# Mutating an antibody against a DUF4351 protein

Our target was a DUF4351 domain-containing protein from Actinomycetes, possibly just one domain: MNADVLKNFEPQSNFAKTHLSKGRVAGEADALLRVLAARRIVVPDDVRGRIEGCEDLEQLGRWIDRAATAESMDDLFV

We began with this antibody Fv, each chain numbered sequentially: VH: EVQLLESGGGLVQPGGSLRLSCAASGFTFSKKSMSWVRQAPGKGLEWVSAILRRGSYTYYADSVKGRFTISRDNSKNTLYLQMNSLRAEDTAVYYCAKELESYSAMDFWGQGTLVTVSS VL: DIQMTQSPSSLSASVGDRVTITCRASQSIKNYLNWYQQKPGKAPKLLIYAASKLESGVPSRFSGSGSGTDFTLTISSLQPEDFATYYCQQFRLYPITFGQGTKVEIK

A model of the two together, with the target as the first chain:
């Protein structure tokens, strides 16, 4: 999602809010995957798909927090 | 039916280069992580490299880092291994392997292609 | 890196014997362990994934157990087609590592 198109107005339309939310979700999913890669944790394809498909920013944030100290992928899921 | 077919092996001198290919069919290649695993004659299995399904992350064994490059072309259902600065200890049969969607187990392997590095 | 050590390196057994092969990880890998069978001149074949889950088409005489650092592959009644080399493999962290293999030979 190209957030630069939207930078000059308050997102009050459903279209604008949806695209900003998708951009933040994709960004947080990318951040999570980067942390896991930096820690060399093996992420099976189904878990990767679950992360990439998550639309819940609070859930992604919790997973990012856990990934900072995770020993394996199971440590993300409580 | 899953099929993996390696090609590009052969005889090469130390310091030389070789590019292996693995043609894949019978599954959605773009959704699967792939690995290269090698086996020197009479020896055990050694994992070489993995590439995640979209190609954005790659991983290497220390023995090949900086010399080997894994890549994939999802439009051609093909996995590659570019091998540079080859050494005698790189002599092995090279297998490509598909990962099981859960658990990253290598559930299907090709028949392998032989790389011989010899003066 | 996580080192995988198999024991024994080789064994001789008769058809019908119960065979156990062990695999030890240098640090905890929880249940992130797979077992493979390889016959001479052939590619490896997945037997067990996630320490104890039997791959489709693998006979029920094969079983896996363990968690943490110590794992066992068991063949309850050895068959002629089971003479092969067996490898464990961890998938907790990169780099992926295999054990050195256990060759099961005919007695």
């Amino acid at each position: 999602m190209n957030a630069d198109v939207l930078k000059n107005f308050e997102p009050q339309s459903n279209f604008a809010k949806t695209h900003l939310s998708k951009g933040r979700v994709a960004g947080e999913a990318d951040a999570l995957l980067r942390v896991l890669a930096a820690r060399r944790i093996v992420v099976p394809d189904d878990v990767r798909g679950r992360i990439e498909g998550c639309e819940d920013l609070e859930q992604l944030g919790r997973w990012i927090d856990r990934a900072a100290t995770a020993e394996s992928m199971d440590d993300l899921f409580v | 039916e899953v099929q993996l077919l390696e090609s590009g092996g052969g005889l090469v001198q130390p310091g030389g280069s070789l590019r292996l290919s693995c043609a894949a069919s019978g599954f959605t290649f773009s959704k699967k992580s792939m690995s290269w695993v090698r086996q020197a004659p009479g020896k055990g299995l050694e994992w070489v490299s993995a590439i995640l399904r979209r190609g954005s992350y790659t991983y290497y064994a220390d023995s090949v880092k900086g010399r080997f490059t894994i890549s994939r072309d999802n439009s051609k259902n093909t996995l590659y291994l570019q091998m540079n600065s080859l050494r005698a200890e790189d002599t092995a049969v090279y297998y490509c392997a598909k990962e099981l969607e859960s658990y990253s187990a290598m559930d299907f392997w090709g028949q392998g292609t032989l790389v011989t590095v010899s003066s | 890196d996580i080192q995988m050590t198999q024991s024994p390196s080789s064994l001789s057994a008769s058809v019908g014997d119960r065979v156990t092969i062990t695999c030890r990880a240098s640090q905890s890998i929880k249940n992130y362990l797979n077992w493979y069978q390889q016959k001479p001149g052939k590619a490896p074949k997945l037997l067990i994934y996630a320490a104890s889950k039997l791959e489709s088409g693998v006979p029920s005489r094969f079983s896996g157990s363990g968690s943490g650092t110590d794992f066992t592959l068991t063949i309850s009644s050895l068959q002629p087609e089971d003479f092969a080399t067996y490898y464990c493999q961890q998938f907790r962290l990169y780099p992926i590592t295999f054990g050195q293999g256990t060759k099961v030979e005919i007695k």

All structures and binding effects here were computed, not measured, and could be mistaken.

## Mutant 1

The light-chain mutant with asparagine in place of Lys30, alanine in place of Asn31 and phenylalanine in place of Leu93 was dropped: predicted binding was far worse. Lys30 had hydrogen-bonded to target Ser72 and paired with Asp75, while Leu93 had rested against target Ile41. Neutral asparagine could not form that salt bridge, but without a reliable structure, the cause stayed uncertain.

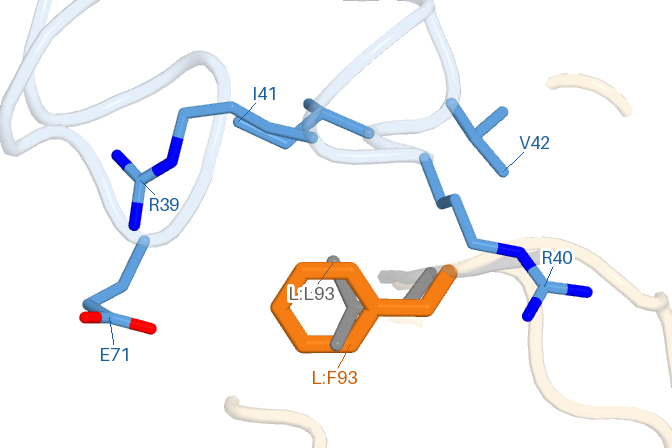
Phenylalanine (orange) in place of light-chain Leu93 (gray), with target Arg40, Ile41 and Val42 (blue). Each close-up shows one of several predicted models, with close polar atoms joined by dashes; the text follows the consensus of the predictions, so the two can differ.

## Mutant 2

Asparagine in place of heavy-chain Glu99, threonine in place of heavy-chain Ser102 and isoleucine in place of light-chain Tyr94 sharply decreased predicted affinity. No dependable complex emerged. Tyr94 had lain across target Arg40, Ile41 and Val42, so losing its ring may have outweighed any relief of Glu99's repulsion from target Asp45.

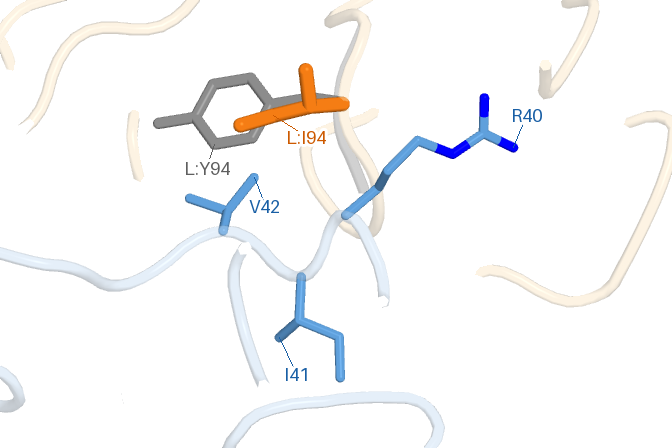
Isoleucine in place of light-chain Tyr94, with target Arg40, Ile41 and Val42.

## Mutant 3

With alanine in place of heavy-chain Ser102 and threonine in place of light-chain Ile96, the predicted verdict was essentially no change, and the starting design remained the current lead. Position 96 still only grazed target Val42. Alanine gave up serine's hydrogen bond to target Asp46, suggesting that bond was worth little.

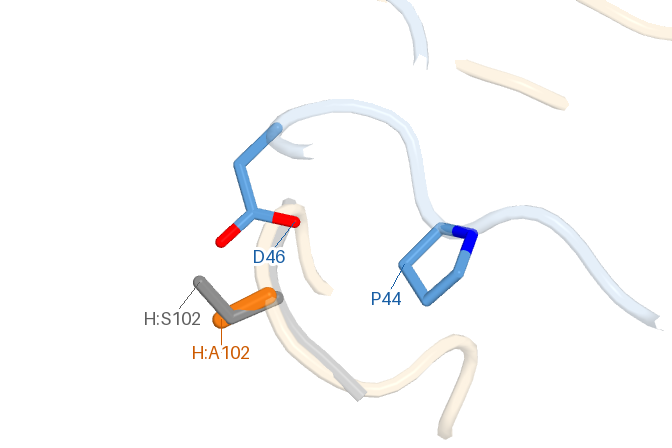
Alanine in place of heavy-chain Ser102, with target Pro44 and Asp46.

## Mutant 4

Tryptophan in place of heavy-chain Tyr57, with tyrosine in place of light-chain Leu93, was expected to impair binding severely. Tyr57 had sat against target Leu33, Ala37 and Arg48, and Leu93 against target Ile41. Both replacements were bulkier, so crowding was plausible, though the mutant could not be placed with confidence.

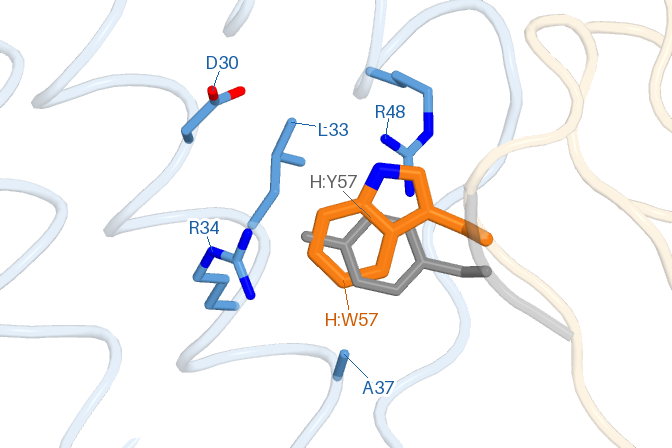
Tryptophan in place of heavy-chain Tyr57, with target Leu33, Ala37 and Arg48.

## Mutant 5

Given phenylalanine in place of heavy-chain Tyr57 and lysine in place of heavy-chain Ser102, the antibody was predicted to bind more readily, and became the current lead. Without its hydroxyl, the ring lay against target Leu33, Arg34 and Ala37, perhaps better suiting this partly hydrophobic helical surface. Lysine brought a positive side chain against target Asp46. Either mutation could have helped.

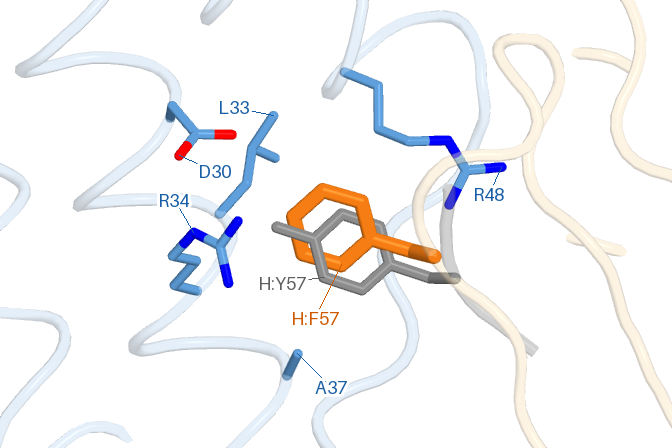
Phenylalanine in place of heavy-chain Tyr57, with target Leu33, Arg34 and Ala37.

## Mutant 6

When the current lead took on tyrosine in place of heavy-chain Arg53, threonine in place of heavy-chain Lys102 and histidine in place of light-chain Tyr32, the result was a large predicted loss of binding. Position 53 traded its salt bridge to target Glu52 for a hydrogen bond and new packing. Threonine still touched target Asp46, but histidine lost both hydrogen bonds to target Asp74. Weakening two polar sites together may have been too costly.

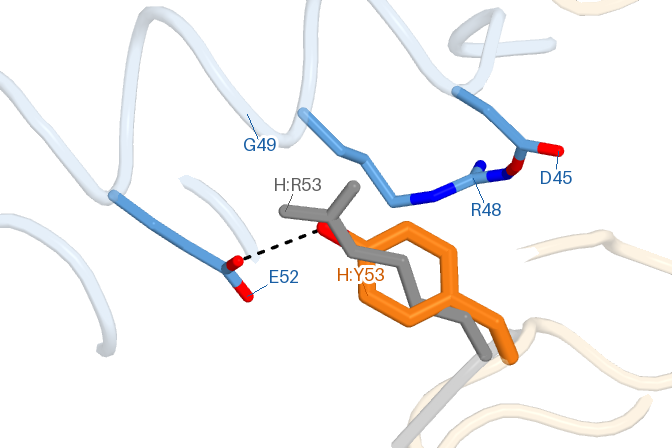
Tyrosine in place of heavy-chain Arg53, with target Asp45, Arg48 and Glu52.

## Mutant 7

The mutant with serine in place of heavy-chain Glu101, isoleucine in place of light-chain Phe91 and lysine in place of light-chain Arg92 was a keeper, with better predicted binding. Serine preserved the backbone hydrogen bonds to target Asp45 and Asp46 while removing a negative charge beside them, a plausible benefit, though never isolated. Position 91 remained peripheral, and Lys92 kept the backbone bond to target Val42 but lost the bond to Glu71. All three mutations went forward.

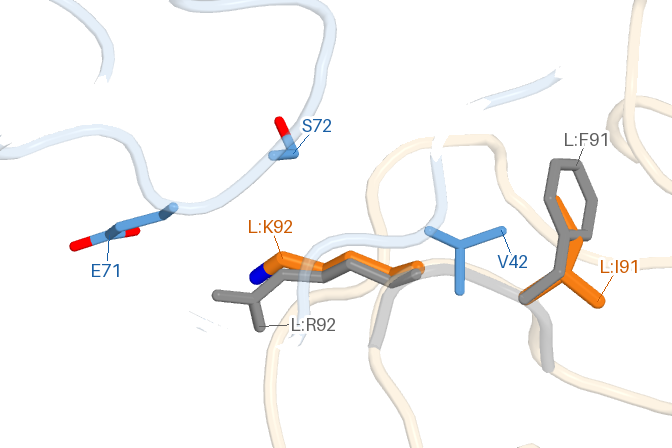
Lysine and isoleucine in place of light-chain Arg92 and Phe91, with target Val42, Glu71 and Ser72.

## Mutant 8

Three heavy-chain mutations, threonine in place of Ser33, tyrosine in place of Arg53 and serine in place of Lys102, hardly altered predicted affinity and were not kept. Threonine added a hydrogen bond to target Arg48, and light-chain Lys30 gained a salt bridge to target Asp74. These perhaps offset the lost charge pairing with target Glu52, to which tyrosine hydrogen-bonded instead.

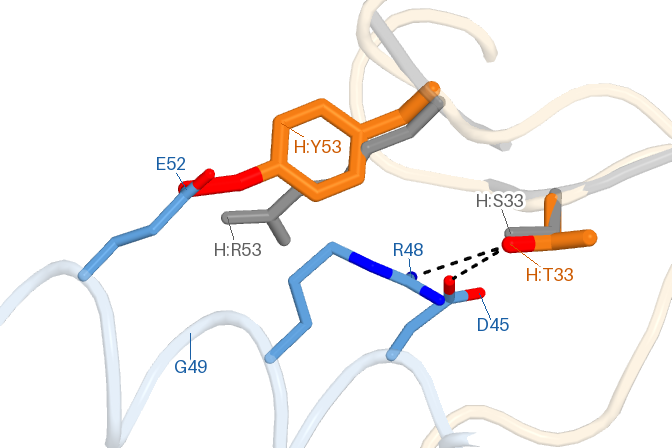
Tyrosine and threonine in place of heavy-chain Arg53 and Ser33, with target Asp45, Arg48 and Glu52.

## Mutant 9

With histidine in place of heavy-chain Phe57 and aspartate in place of light-chain Tyr94, the computed verdict was severe impairment. The old rings had covered hydrophobic target residues: Leu33 and Ala37 for one, Ile41 and Val42 for the other. Polar replacements presumably suited those surfaces poorly, although no trustworthy structure showed it.

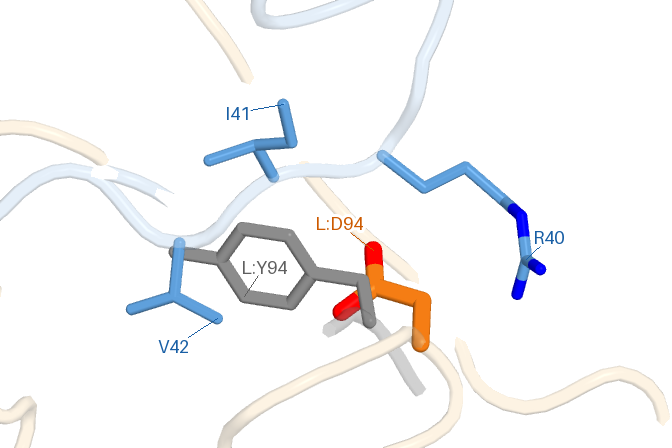
Aspartate in place of light-chain Tyr94, overlaid on the earlier design's pose, with target Arg40, Ile41 and Val42.

## Mutant 10

Tyrosine in place of Lys31, lysine in place of Arg54 and methionine in place of Lys102, all heavy-chain mutations, were expected to impair binding. Yet Lys54 kept the salt bridge to target Glu52, position 31 still skimmed target Asp45, and methionine leaned on target Asp46. The contacts did not explain the loss; removing two positive charges near those aspartates was one possibility.

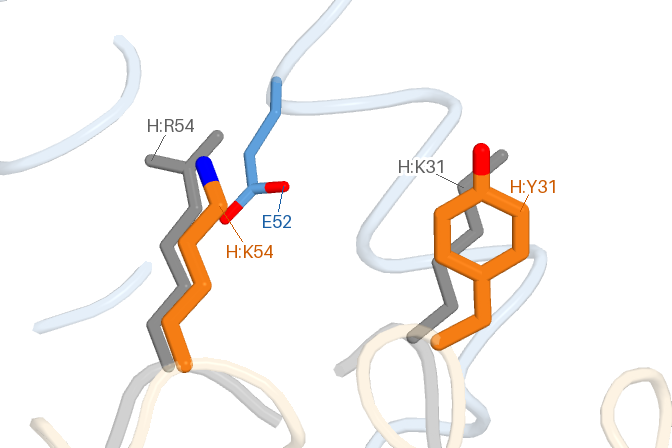
Lysine and tyrosine in place of heavy-chain Arg54 and Lys31, with target Glu52.

## Mutant 11

Carrying isoleucine in place of heavy-chain Leu52 and histidine in place of light-chain Tyr32, the antibody was predicted to bind more readily, making it the current lead. Isoleucine met target Arg48 as leucine had. Histidine made fewer contacts than tyrosine but, unlike in mutant 6, held a hydrogen bond to target Asp74, which light-chain Lys30 now also touched. The source of the gain was unclear, but histidine's behavior apparently depended on its company.

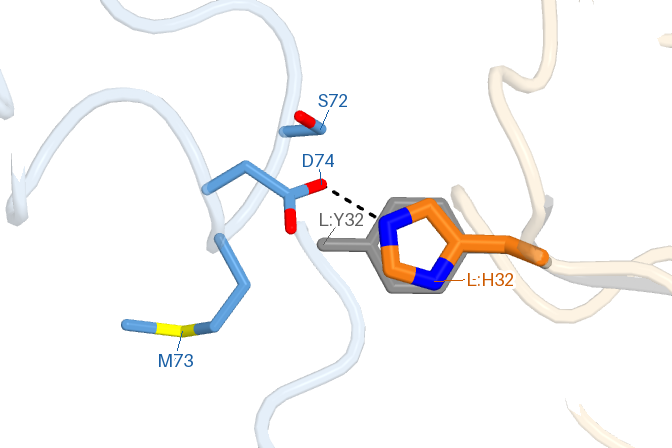
Histidine in place of light-chain Tyr32, with target Ser72, Met73 and Asp74.

## Mutant 12

When the antibody took on asparagine in place of heavy-chain Ser101, leucine in place of heavy-chain Ser104 and valine in place of light-chain Ile91, predicted binding fell. Asparagine kept the backbone bonds and added contact with target Asp46, while leucine settled against target Val42, which valine only brushed. The added contacts left the decline unexplained.

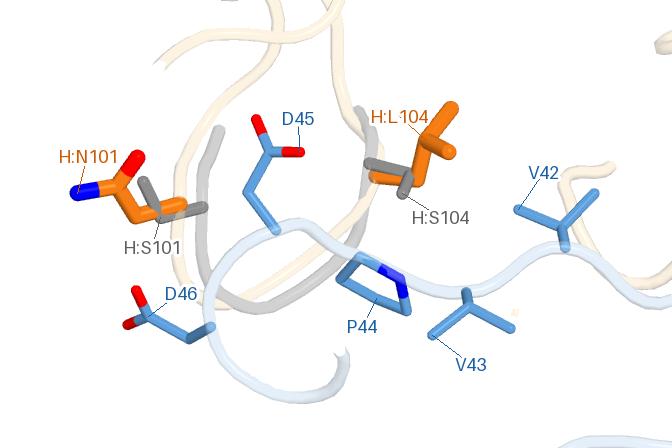
Asparagine and leucine in place of heavy-chain Ser101 and Ser104, with target Val42 through Asp46.

## Mutant 13

The heavy-chain mutant with histidine in place of Lys32 and threonine in place of Lys102 brought no clear predicted gain or loss, and was set aside. Before and after, position 32 scarcely reached target Asp45, and position 102 scarcely reached target Pro44 and Asp46, which probably explained the tolerance.

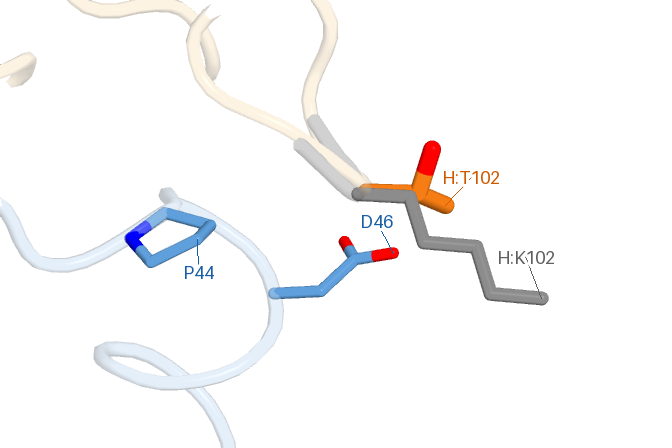
Threonine in place of heavy-chain Lys102, with target Pro44 and Asp46.

## Mutant 14

Proline in place of heavy-chain Lys102 and methionine in place of light-chain Tyr94 decreased predicted affinity. Methionine lost contact with target Ile41. Although heavy-chain Glu99 gained contacts, heavy-chain Ser101 lost both backbone bonds to target Asp45 and Asp46, suggesting that rigid proline had reshaped the loop.

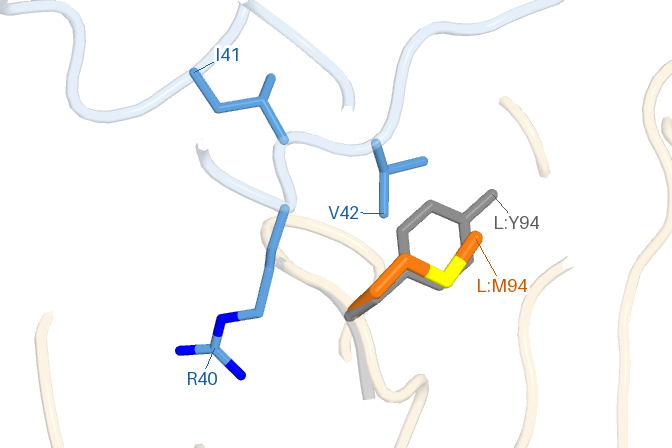
Methionine in place of light-chain Tyr94, with target Arg40, Ile41 and Val42.

## Mutant 15

With tyrosine in place of heavy-chain Lys32, arginine in place of heavy-chain Ser101 and glycine in place of light-chain Lys30, the predicted verdict was weaker binding. Arginine formed a salt bridge to target Asp46, and light-chain Lys92 another to target Glu71. Glycine, however, surrendered the contacts with target Ser72, Asp74 and Asp75, possibly the greater loss.

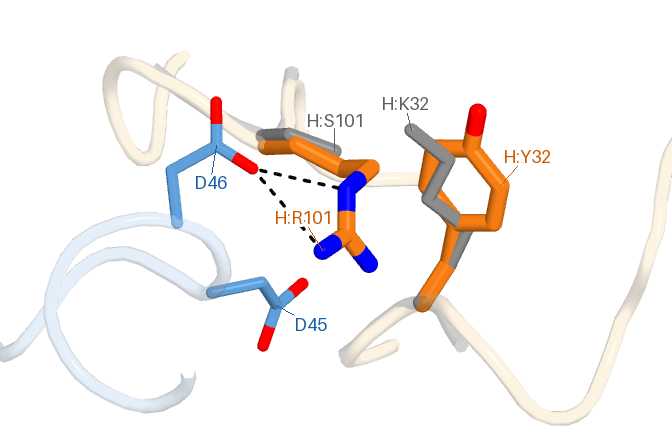
Arginine and tyrosine in place of heavy-chain Ser101 and Lys32, with target Asp45 and Asp46.

## What the target wanted

The best design was mutant 11, with a confidently modelled interface and far better predicted binding than the start. It carried heavy-chain Ile52, Phe57, Ser101 and Lys102, and light-chain His32, Ile91 and Lys92: VH: EVQLLESGGGLVQPGGSLRLSCAASGFTFSKKSMSWVRQAPGKGLEWVSAIIRRGSFTYYADSVKGRFTISRDNSKNTLYLQMNSLRAEDTAVYYCAKELSKYSAMDFWGQGTLVTVSS VL: DIQMTQSPSSLSASVGDRVTITCRASQSIKNHLNWYQQKPGKAPKLLIYAASKLESGVPSRFSGSGSGTDFTLTISSLQPEDFATYYCQQIKLYPITFGQGTKVEIK

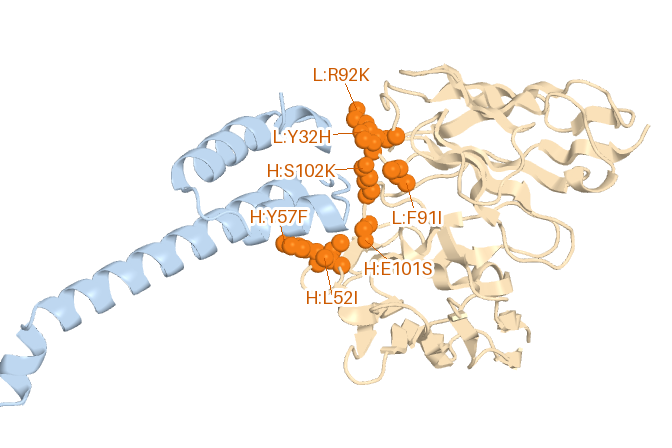
The final complex, with the target pale blue, the antibody pale orange and mutated side chains as orange spheres.

So what did we learn? Mutations always came in groups, so each lesson was an inference. The predictions favored two aromatic anchors: heavy-chain Phe57 on target Leu33 and Ala37, and light-chain Tyr94, beside Leu93, on target Arg40 through Val42. They favored backbone hydrogen bonds from light-chain positions 92 and 94, and from a small, neutral residue at heavy-chain 101.

Facing the target's acids, they favored positive charges and hydrogen-bond donors: light-chain Lys30 and His32 toward Asp75 and Asp74, and heavy-chain Ser33 and Arg53 toward Asp45 and Glu52. Heavy-chain 102 tolerated several side chains.

They disfavored designs that removed light-chain Lys30 or Tyr94, put a ring at light-chain 93, placed tryptophan or histidine at heavy-chain 57, or introduced proline at heavy-chain 102.